# Substitutions in a minibinder against an FHA domain-containing protein

The starting design was a 63-residue minibinder that set a helix and a strand against an FHA domain-containing protein from Cystobacterineae. All structures and binding outcomes described here were computed, not measured.

Target sequence: MLHRLSSLMSRLQEDREALLREVGWPVLVWDSMPSRPRSVAQVEPPTLKVPIPSRVVEPVVFELCPRFPGRGPEVMVGRSPECDIVLPEATVSRQHARFRPEPHTEVWSVTDLESHGGTFVEGVLIVPGRSTPLFSQASLRLGGAQVVFLQASAFESYARACEVSSRVRLTRW

Starting binder sequence: NPNELRELRFRLTYYDRAGRPRQDQVDYEARGLSPGEIDDLKDHIRFQARRDGWRVVSVEQLN

The two are predicted to dock like this:
Amino acid sequence: MLHRLSSLMSRLQEDREALLREVGWPVLVWDSMPSRPRSVAQVEPPTLKVPIPSRVVEPVVFELCPRFPGRGPEVMVGRSPECDIVLPEATVSRQHARFRPEPHTEVWSVTDLESHGGTFVEGVLIVPGRSTPLFSQASLRLGGAQVVFLQASAFESYARACEVSSRVRLTRW
Amino acid sequence: NPNELRELRFRLTYYDRAGRPRQDQVDYEARGLSPGEIDDLKDHIRFQARRDGWRVVSVEQLN
Repeated sequence: MLHRLSSLMSRLQEDREALLREVGWPVLVWDSMPSRPRSVAQVEPPTLKVPIPSRVVEPVVFELCPRFPGRGPEVMVGRSPECDIVLPEATVSRQHARFRPEPHTEVWSVTDLESHGGTFVEGVLIVPGRSTPLFSQASLRLGGAQVVFLQASAFESYARACEVSSRVRLTRW
Repeated sequence: NPNELRELRFRLTYYDRAGRPRQDQVDYEARGLSPGEIDDLKDHIRFQARRDGWRVVSVEQLN
């Protein structure tokens, strides 16, 4: 499933318990703008009426759940529309990686499916075909696509962090 | 004074994409954040760093 962050945060504010019961899956958070602003002074005023790109573009949230009943617990990620999660990024292989829940724990794992661009977990290239466990919040890269893996329990913390960040002004980074 | 703008300063310690140890200073202007909201802001810093492909070691408030 694909969601805009603002939609999920509105639902959290309306009925937190109902949303957390519905979102029982981990999520992948993807943002096509990979760099944070270096400082507020880097933005130049436009001399023409051309929209200025902004880091305020909202990330996309994908639920790590199978799209079809009966296909098992595995979640396929790739550029192909037949994947459970479709990442429309040129460096992502058609069938790039597979995510799987551990049957007896809440731990999830990722397996690279011999992708062209590789799969990185916390900056380390993983071995194709081998299952790599994921912490509750993990930085991933599928080819050139930077994503964050969040366990369902970590998503609430992520949403609170985003809400607080909307009330502050970044002055240095 | 809860309505006064205050500077919040943090030190982010991390490994970059090449595995090199790095430290950044991350500063904000904010009004009236509680200690719990400051913790949430630290989590925001961690999340932004992870989106850049960095391995976070710590986020420490400097003030």

The binder's second strand paired with a target strand, with backbone hydrogen bonds joining binder Asp27 and Glu29 to target Arg169, Thr171 and Arg172. On the binder's helix, Glu37 and Asp40 formed salt bridges with target Arg167 and Arg160, respectively. Several binder side chains gathered around target Trp173.

Each step below altered the reference, meaning the best design up to that point, and was judged against it.

## 1. Glu37 to Ile and Ala49 to Tyr

In the binder's helix, Glu37 lay against target Val164 and paired with Arg167, while Ala49 grazed target Trp173. Following both substitutions, predicted affinity decreased sharply, and the reference stood.

The variant could not be placed reliably on the target. A lost salt bridge or crowding by the tyrosine may have been responsible.

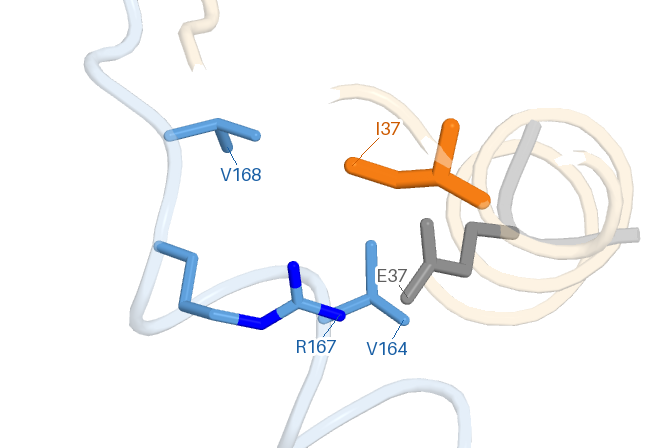
Glu37 to Ile, overlaid on the earlier pose, with the old side chain gray, the new one orange and target Val164, Arg167 and Val168 blue. Only one of the repeated predictions is pictured each time, with dashes for its possible hydrogen bonds; the text counts only contacts that most of the models share.

## 2. Val26 to Tyr

Val26, on the binder's second strand, rested against target Trp173. Carrying tyrosine there, the binder formed a predicted interaction that roughly matched that of the reference, so valine stayed.

The pose shifted, leaving the tyrosine only brushing target Leu170 and Arg172. Binder Leu12 and Asp24 lost contact with target Trp173, apparently at little cost.

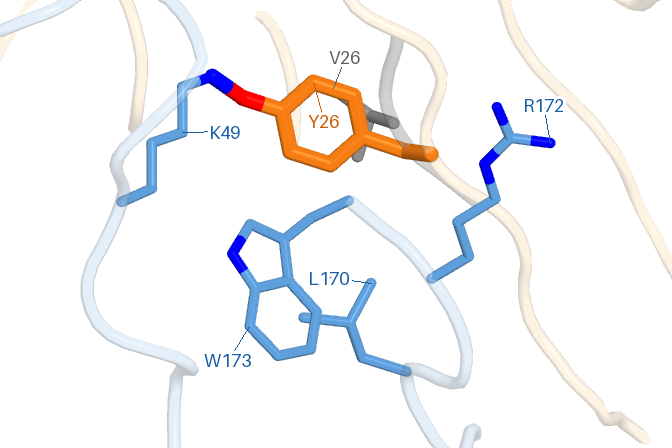
Val26 to Tyr, with target Lys49, Leu170, Arg172 and Trp173.

## 3. Glu29 to Gln and Glu37 to Tyr

Binder Glu29, on the paired strand, formed a salt bridge with target Arg169, as binder Glu37 did with target Arg167. Given these substitutions, predicted binding dropped steeply, and neither was kept.

No dependable pose emerged. Removing negative charges opposite an arginine-rich surface was a plausible cause, although the two effects could not be separated.

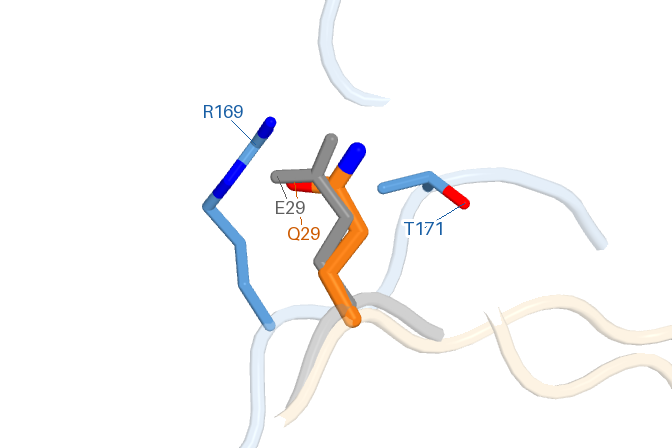
Glu29 to Gln, overlaid on the earlier pose, with target Arg169 and Thr171.

## 4. Asp52 to Asn and Gly53 to Tyr

Asp52 ended the binder's helix and Gly53 began the following loop. Both skimmed target Gln146, and the glycine also skimmed target Ser139. With this pair of substitutions, modelled binding got better, and the variant became the reference.

In a shifted pose, Asn52 lightly touched target Val50 and Tyr53 lay against target Glu122 and Gly123. Binder Arg50 lost its hydrogen bonds to target Gln137 and Ser139. Either the removed charge or the added ring could have supplied the gain.

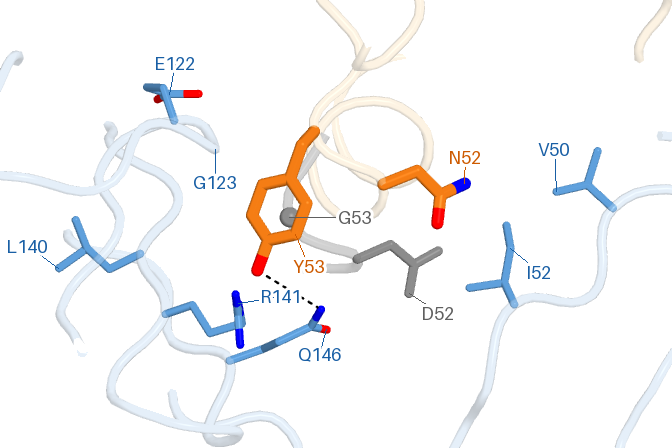
Asp52 to Asn and Gly53 to Tyr, with target Val50, Glu122, Gly123 and Gln146.

## 5. Asn52 to Arg

Binder Asn52 made only glancing contact with target Val50. Predicted affinity was essentially maintained after substitution with arginine, and the reference kept asparagine.

The longer side chain packed against target Val50 and hydrogen-bonded to the backbone of Pro51. The cost of ordering a flexible arginine may have offset these contacts.

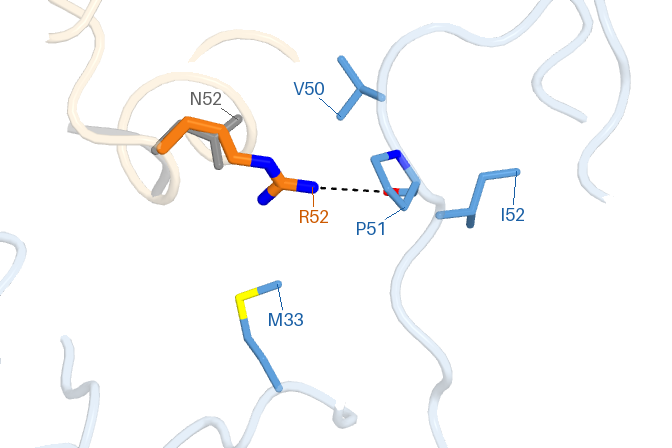
Asn52 to Arg, with target Met33, Val50, Pro51 and Ile52.

## 6. His44 to Met and Arg55 to Met

His44, midway along the binder's helix, sat against target Ala161 and Ser165. Arg55, on the binder's third strand, had no consistent target partner. Carrying both methionines, the binder formed a weaker predicted interaction, and the variant was set aside.

Met44 kept the histidine's partners and added target Cys162, but binder Leu41 and Phe47 lost contact with target Val164 and Ser157, respectively. The compact, polar ring may have seated the helix better, though the lost charge at position 55 could also have mattered.

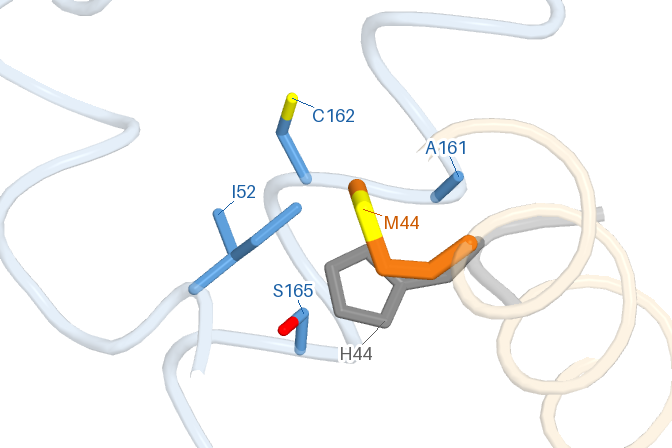
His44 to Met, with target Ile52, Ala161, Cys162 and Ser165.

## 7. Arg50 to Met and Arg51 to Phe

Late in the binder's helix, Arg50 grazed target Gln137 and Ser139, and Arg51 formed a salt bridge with target Asp31. Given these substitutions, computed binding rose, and both entered the reference.

The binder repositioned, with Met50 against target Gln137 and Phe51 among target Leu5, Leu150 and Tyr158. Binder Arg17 took over the salt bridge to target Asp31. Nonpolar side chains probably suited this largely hydrophobic patch better than arginines, which are costly to bury, but neither could be credited alone.

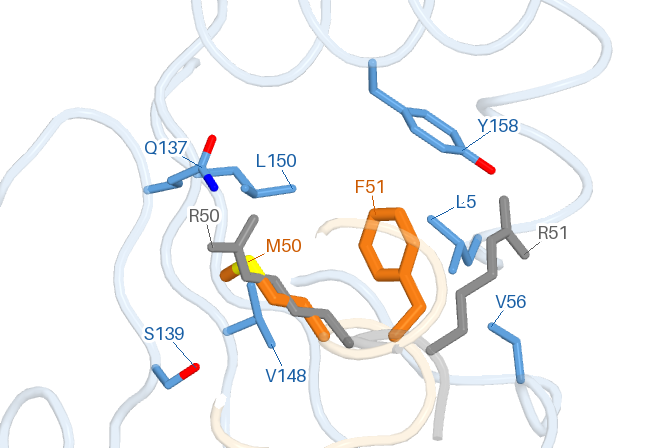
Arg50 to Met and Arg51 to Phe, with the old binder overlaid on the new pose near target Leu5, Gln137, Leu150 and Tyr158.

## 8. Arg17 to Thr and Glu37 to Trp

From a binder loop, Arg17 reached target Asp31 and Gln146, while binder Glu37 still paired with target Arg167. When both were replaced, predicted binding got much worse, and the reference was retained.

The pose moved, Thr17 found no lasting partner, and Trp37 kept only the packing against target Val164. Losing both salt bridges probably outweighed the one regained between binder Asp40 and target Arg160.

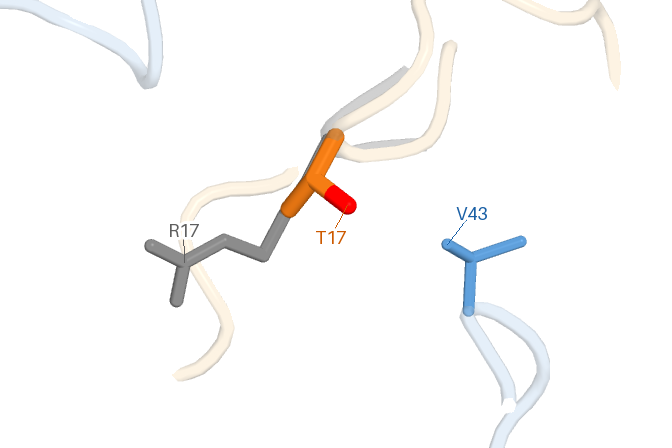
Arg17 to Thr, with the old binder overlaid on the new pose and target Val43 shown.

## 9. Tyr28 to Pro

Tyr28, within the binder's paired strand, lay across target Val168, Arg169 and Leu170. Following substitution with proline, expected affinity decreased greatly, so tyrosine remained.

The complex could not be modelled with confidence. Proline lacks a backbone amide hydrogen and fits poorly within strands, so it probably distorted the pairing as well as removing the aromatic packing.

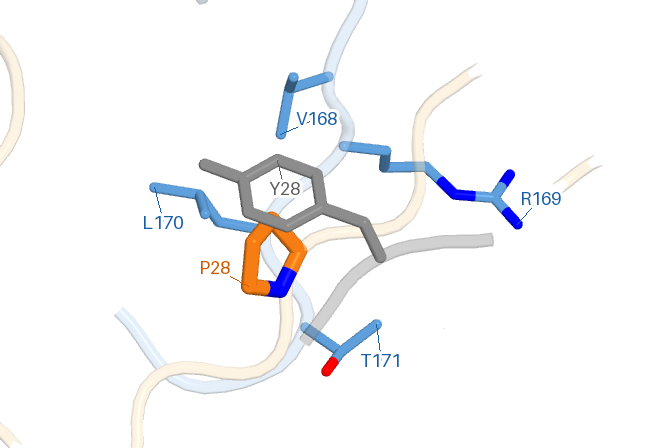
Tyr28 to Pro, with target Val168, Arg169, Leu170 and Thr171.

## 10. Phe47 to Tyr and Phe51 to Trp

On the binder's helix, Phe47 touched target Gln137, Ser157 and Tyr158, and Phe51 touched target Leu5, Leu150 and Tyr158. Carrying the larger aromatics, the binder was predicted to interact more weakly, and both phenylalanines stayed.

Tyr47 hydrogen-bonded to target Gln137, while Trp51 settled against target Asp31, Gln146 and Val148 in an altered pose. The added bulk or polarity of either side chain may have spoiled the fit.

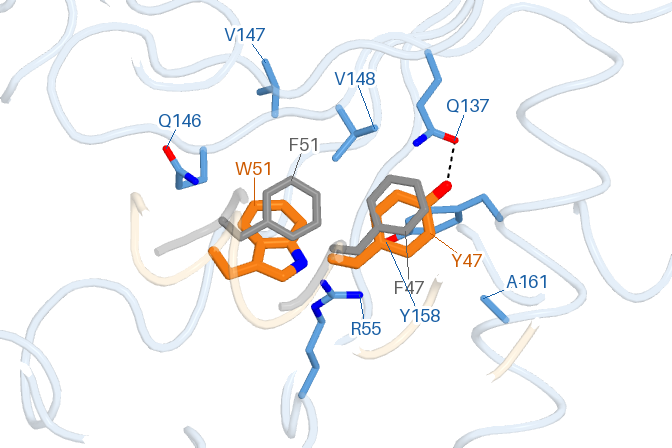
Phe47 to Tyr and Phe51 to Trp, with the old binder overlaid on the new pose near target Gln137, Gln146, Val148 and Tyr158.

## 11. Met50 to Ser

Binder Met50 leaned on target Gln137. Given serine instead, modelled binding dropped far below that of the reference, which was kept.

Ser50 hydrogen-bonded to target Ser139, but the packing against Gln137 disappeared and the pose changed. This single substitution suggested that a small polar group could not replace methionine's long nonpolar surface.

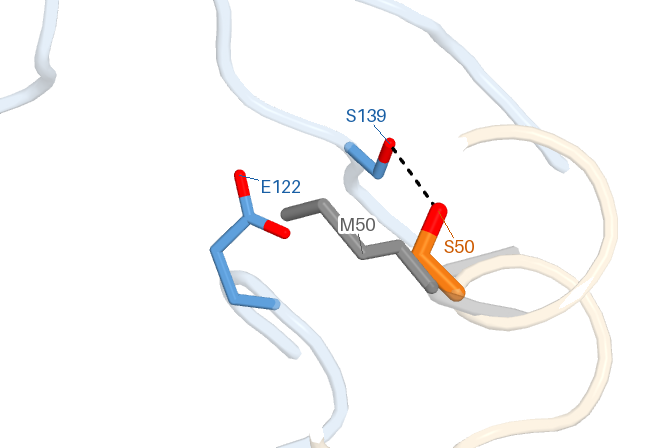
Met50 to Ser, with the old binder overlaid on the new pose near target Glu122 and Ser139.

## 12. Glu37 to Gln

Binder Glu37 contacted target Val164 and Arg167. With glutamine, similar in size but uncharged, predicted binding got worse, and glutamate stayed.

Gln37 still met target Val164 but formed no salt bridge. The charge therefore appeared to matter, consistent with the earlier variants carrying isoleucine, tyrosine or tryptophan here.

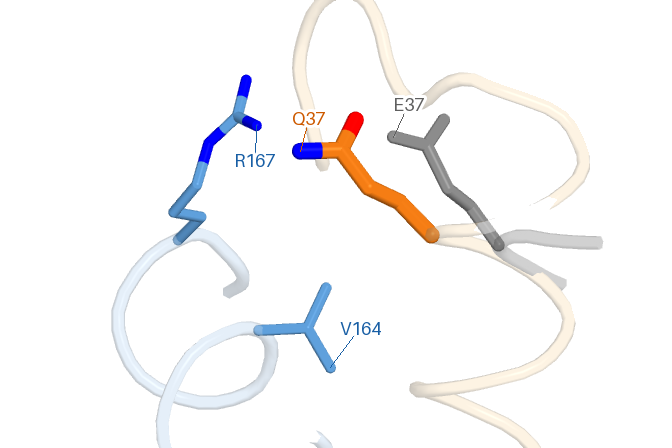
Glu37 to Gln, with target Val164 and Arg167.

## 13. Tyr53 to Gly

In the current reference, binder Tyr53 hydrogen-bonded to the backbone of target Val29 and Asp31 and packed widely, including against target Trp30, Pro59 and Gln146 through Val148. Following its return to glycine, predicted affinity increased, and this variant became the reference.

Gly53 only skimmed target Ser139 and Gln146. As the pose shifted, binder Asp40 regained target Arg160 and binder Leu41 regained target Val164, while binder Arg17 lost its salt bridge. Weaker variants had also regained those contacts, so they did not explain the result. Glycine may have eased the turn out of the helix.

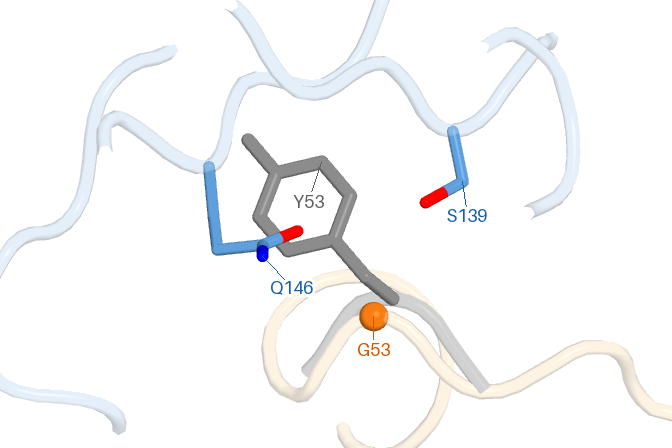
Tyr53 to Gly, with the old binder overlaid on the new pose near target Ser139 and Gln146.

## 14. Arg55 to Val

Binder Arg55 now just reached target Glu122. Carrying valine, the binder formed a computed interaction about equal to that of the reference, and arginine was retained.

Val55 rested against target Glu122, suggesting that closer packing at this peripheral site added little.

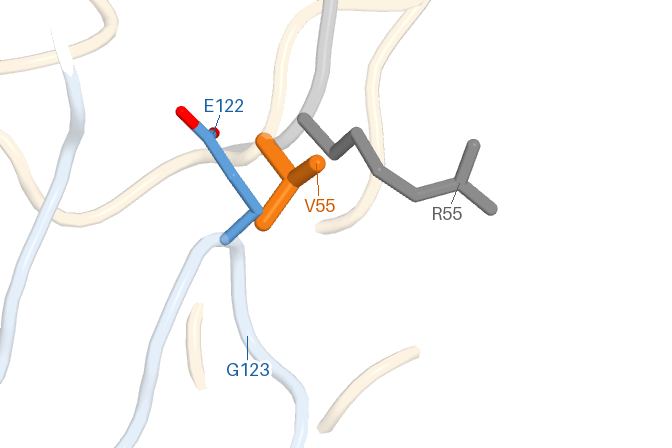
Arg55 to Val, with target Glu122 and Gly123.

## 15. Val26 to Ile and Asp27 to Gln

Binder Val26 touched target Trp173, and binder Asp27 made backbone hydrogen bonds with target Thr171 and Arg172. Given both substitutions, predicted binding stayed about level, and neither was adopted.

Both new residues preserved these contacts. The pairing at position 27 ran through the backbone, which probably explained its tolerance of another side chain.

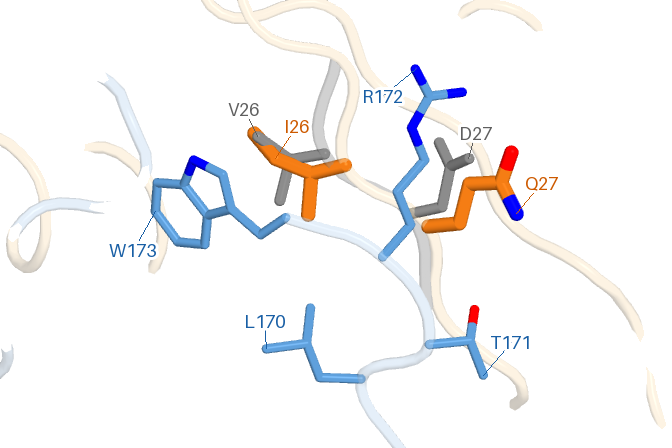
Val26 to Ile and Asp27 to Gln, with target Leu170, Thr171, Arg172 and Trp173.

## 16. Asp24 to Trp and Phe51 to Leu

Asp24, on the binder's second strand, hydrogen-bonded to target Trp173. Binder Phe51 now lay among target Val29, Asp31, Val148 and Tyr158. With these two replaced, modelled binding got worse, and the reference stood.

In a shifted pose, Trp24 touched target Pro45, Leu48 and Trp173 without the hydrogen bond, and Leu51 retained only target Val148. Leucine may have underfilled the patch, although the effect of Trp24 was not isolated.

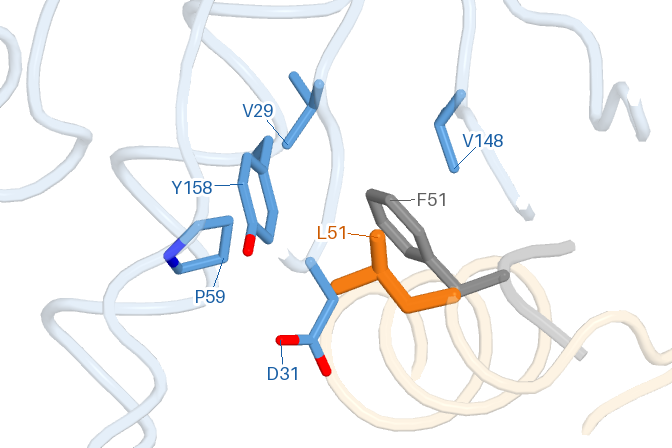
Phe51 to Leu, with target Val29, Asp31, Val148 and Tyr158.

## 17. Gln25 to Glu and Ile45 to Val

The binder's strand residue Gln25 lay against target Arg172, and its helix residue Ile45 against target Trp173. Predicted affinity was roughly maintained after these substitutions, leaving the reference unchanged.

Both contacts persisted, and Glu25 formed no salt bridge with target Arg172. The similar shapes probably left the interface much as it was.

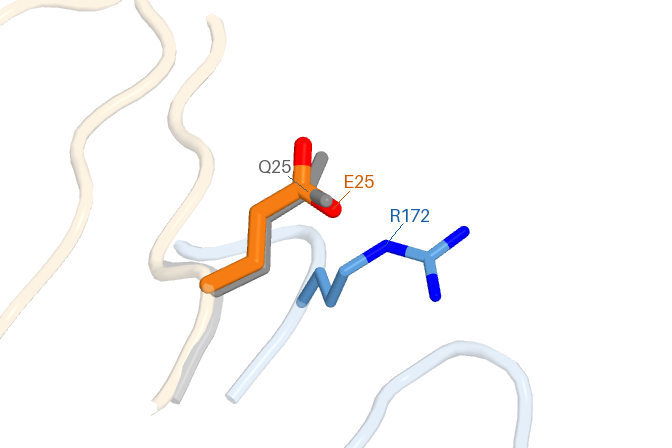
Gln25 to Glu, with target Arg172.

## The best design and what the predictions favored

The best design came from step 13. It differed from the start by Arg50 to Met, Arg51 to Phe and Asp52 to Asn, and had far better predicted binding and a confidently modelled interface.

Final binder sequence: NPNELRELRFRLTYYDRAGRPRQDQVDYEARGLSPGEIDDLKDHIRFQAMFNGWRVVSVEQLN

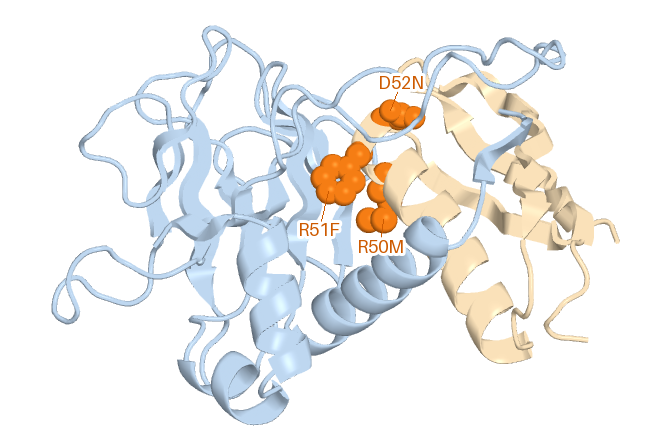
The final complex, with the target pale blue, the binder pale orange and side chains that differ from the start as orange spheres.

The predictions favored a regular binder strand at positions 27 to 29, paired with target Arg169 through Arg172 and carrying Tyr28 across target Val168 and Leu170. Around target Trp173, binder positions 26 and 45 accepted either valine or isoleucine.

Along the binder's helix, they favored a negative charge at position 37, opposite target Arg167, with Asp40 and His44 also facing the target's helix. Farther along, they favored a long nonpolar side chain at 50, against target Gln137, and phenylalanines at 47 and 51 around target Tyr158, although the evidence for those rings came from paired substitutions. With Met50 and Phe51 in place, glycine was preferred at 53 despite tyrosine's broader contacts.

The computed results argued against proline in the paired strand, a neutral residue at 37 and serine at 50, and, less certainly, against methionine at 44, tyrosine at 47, and tryptophan or leucine at 51.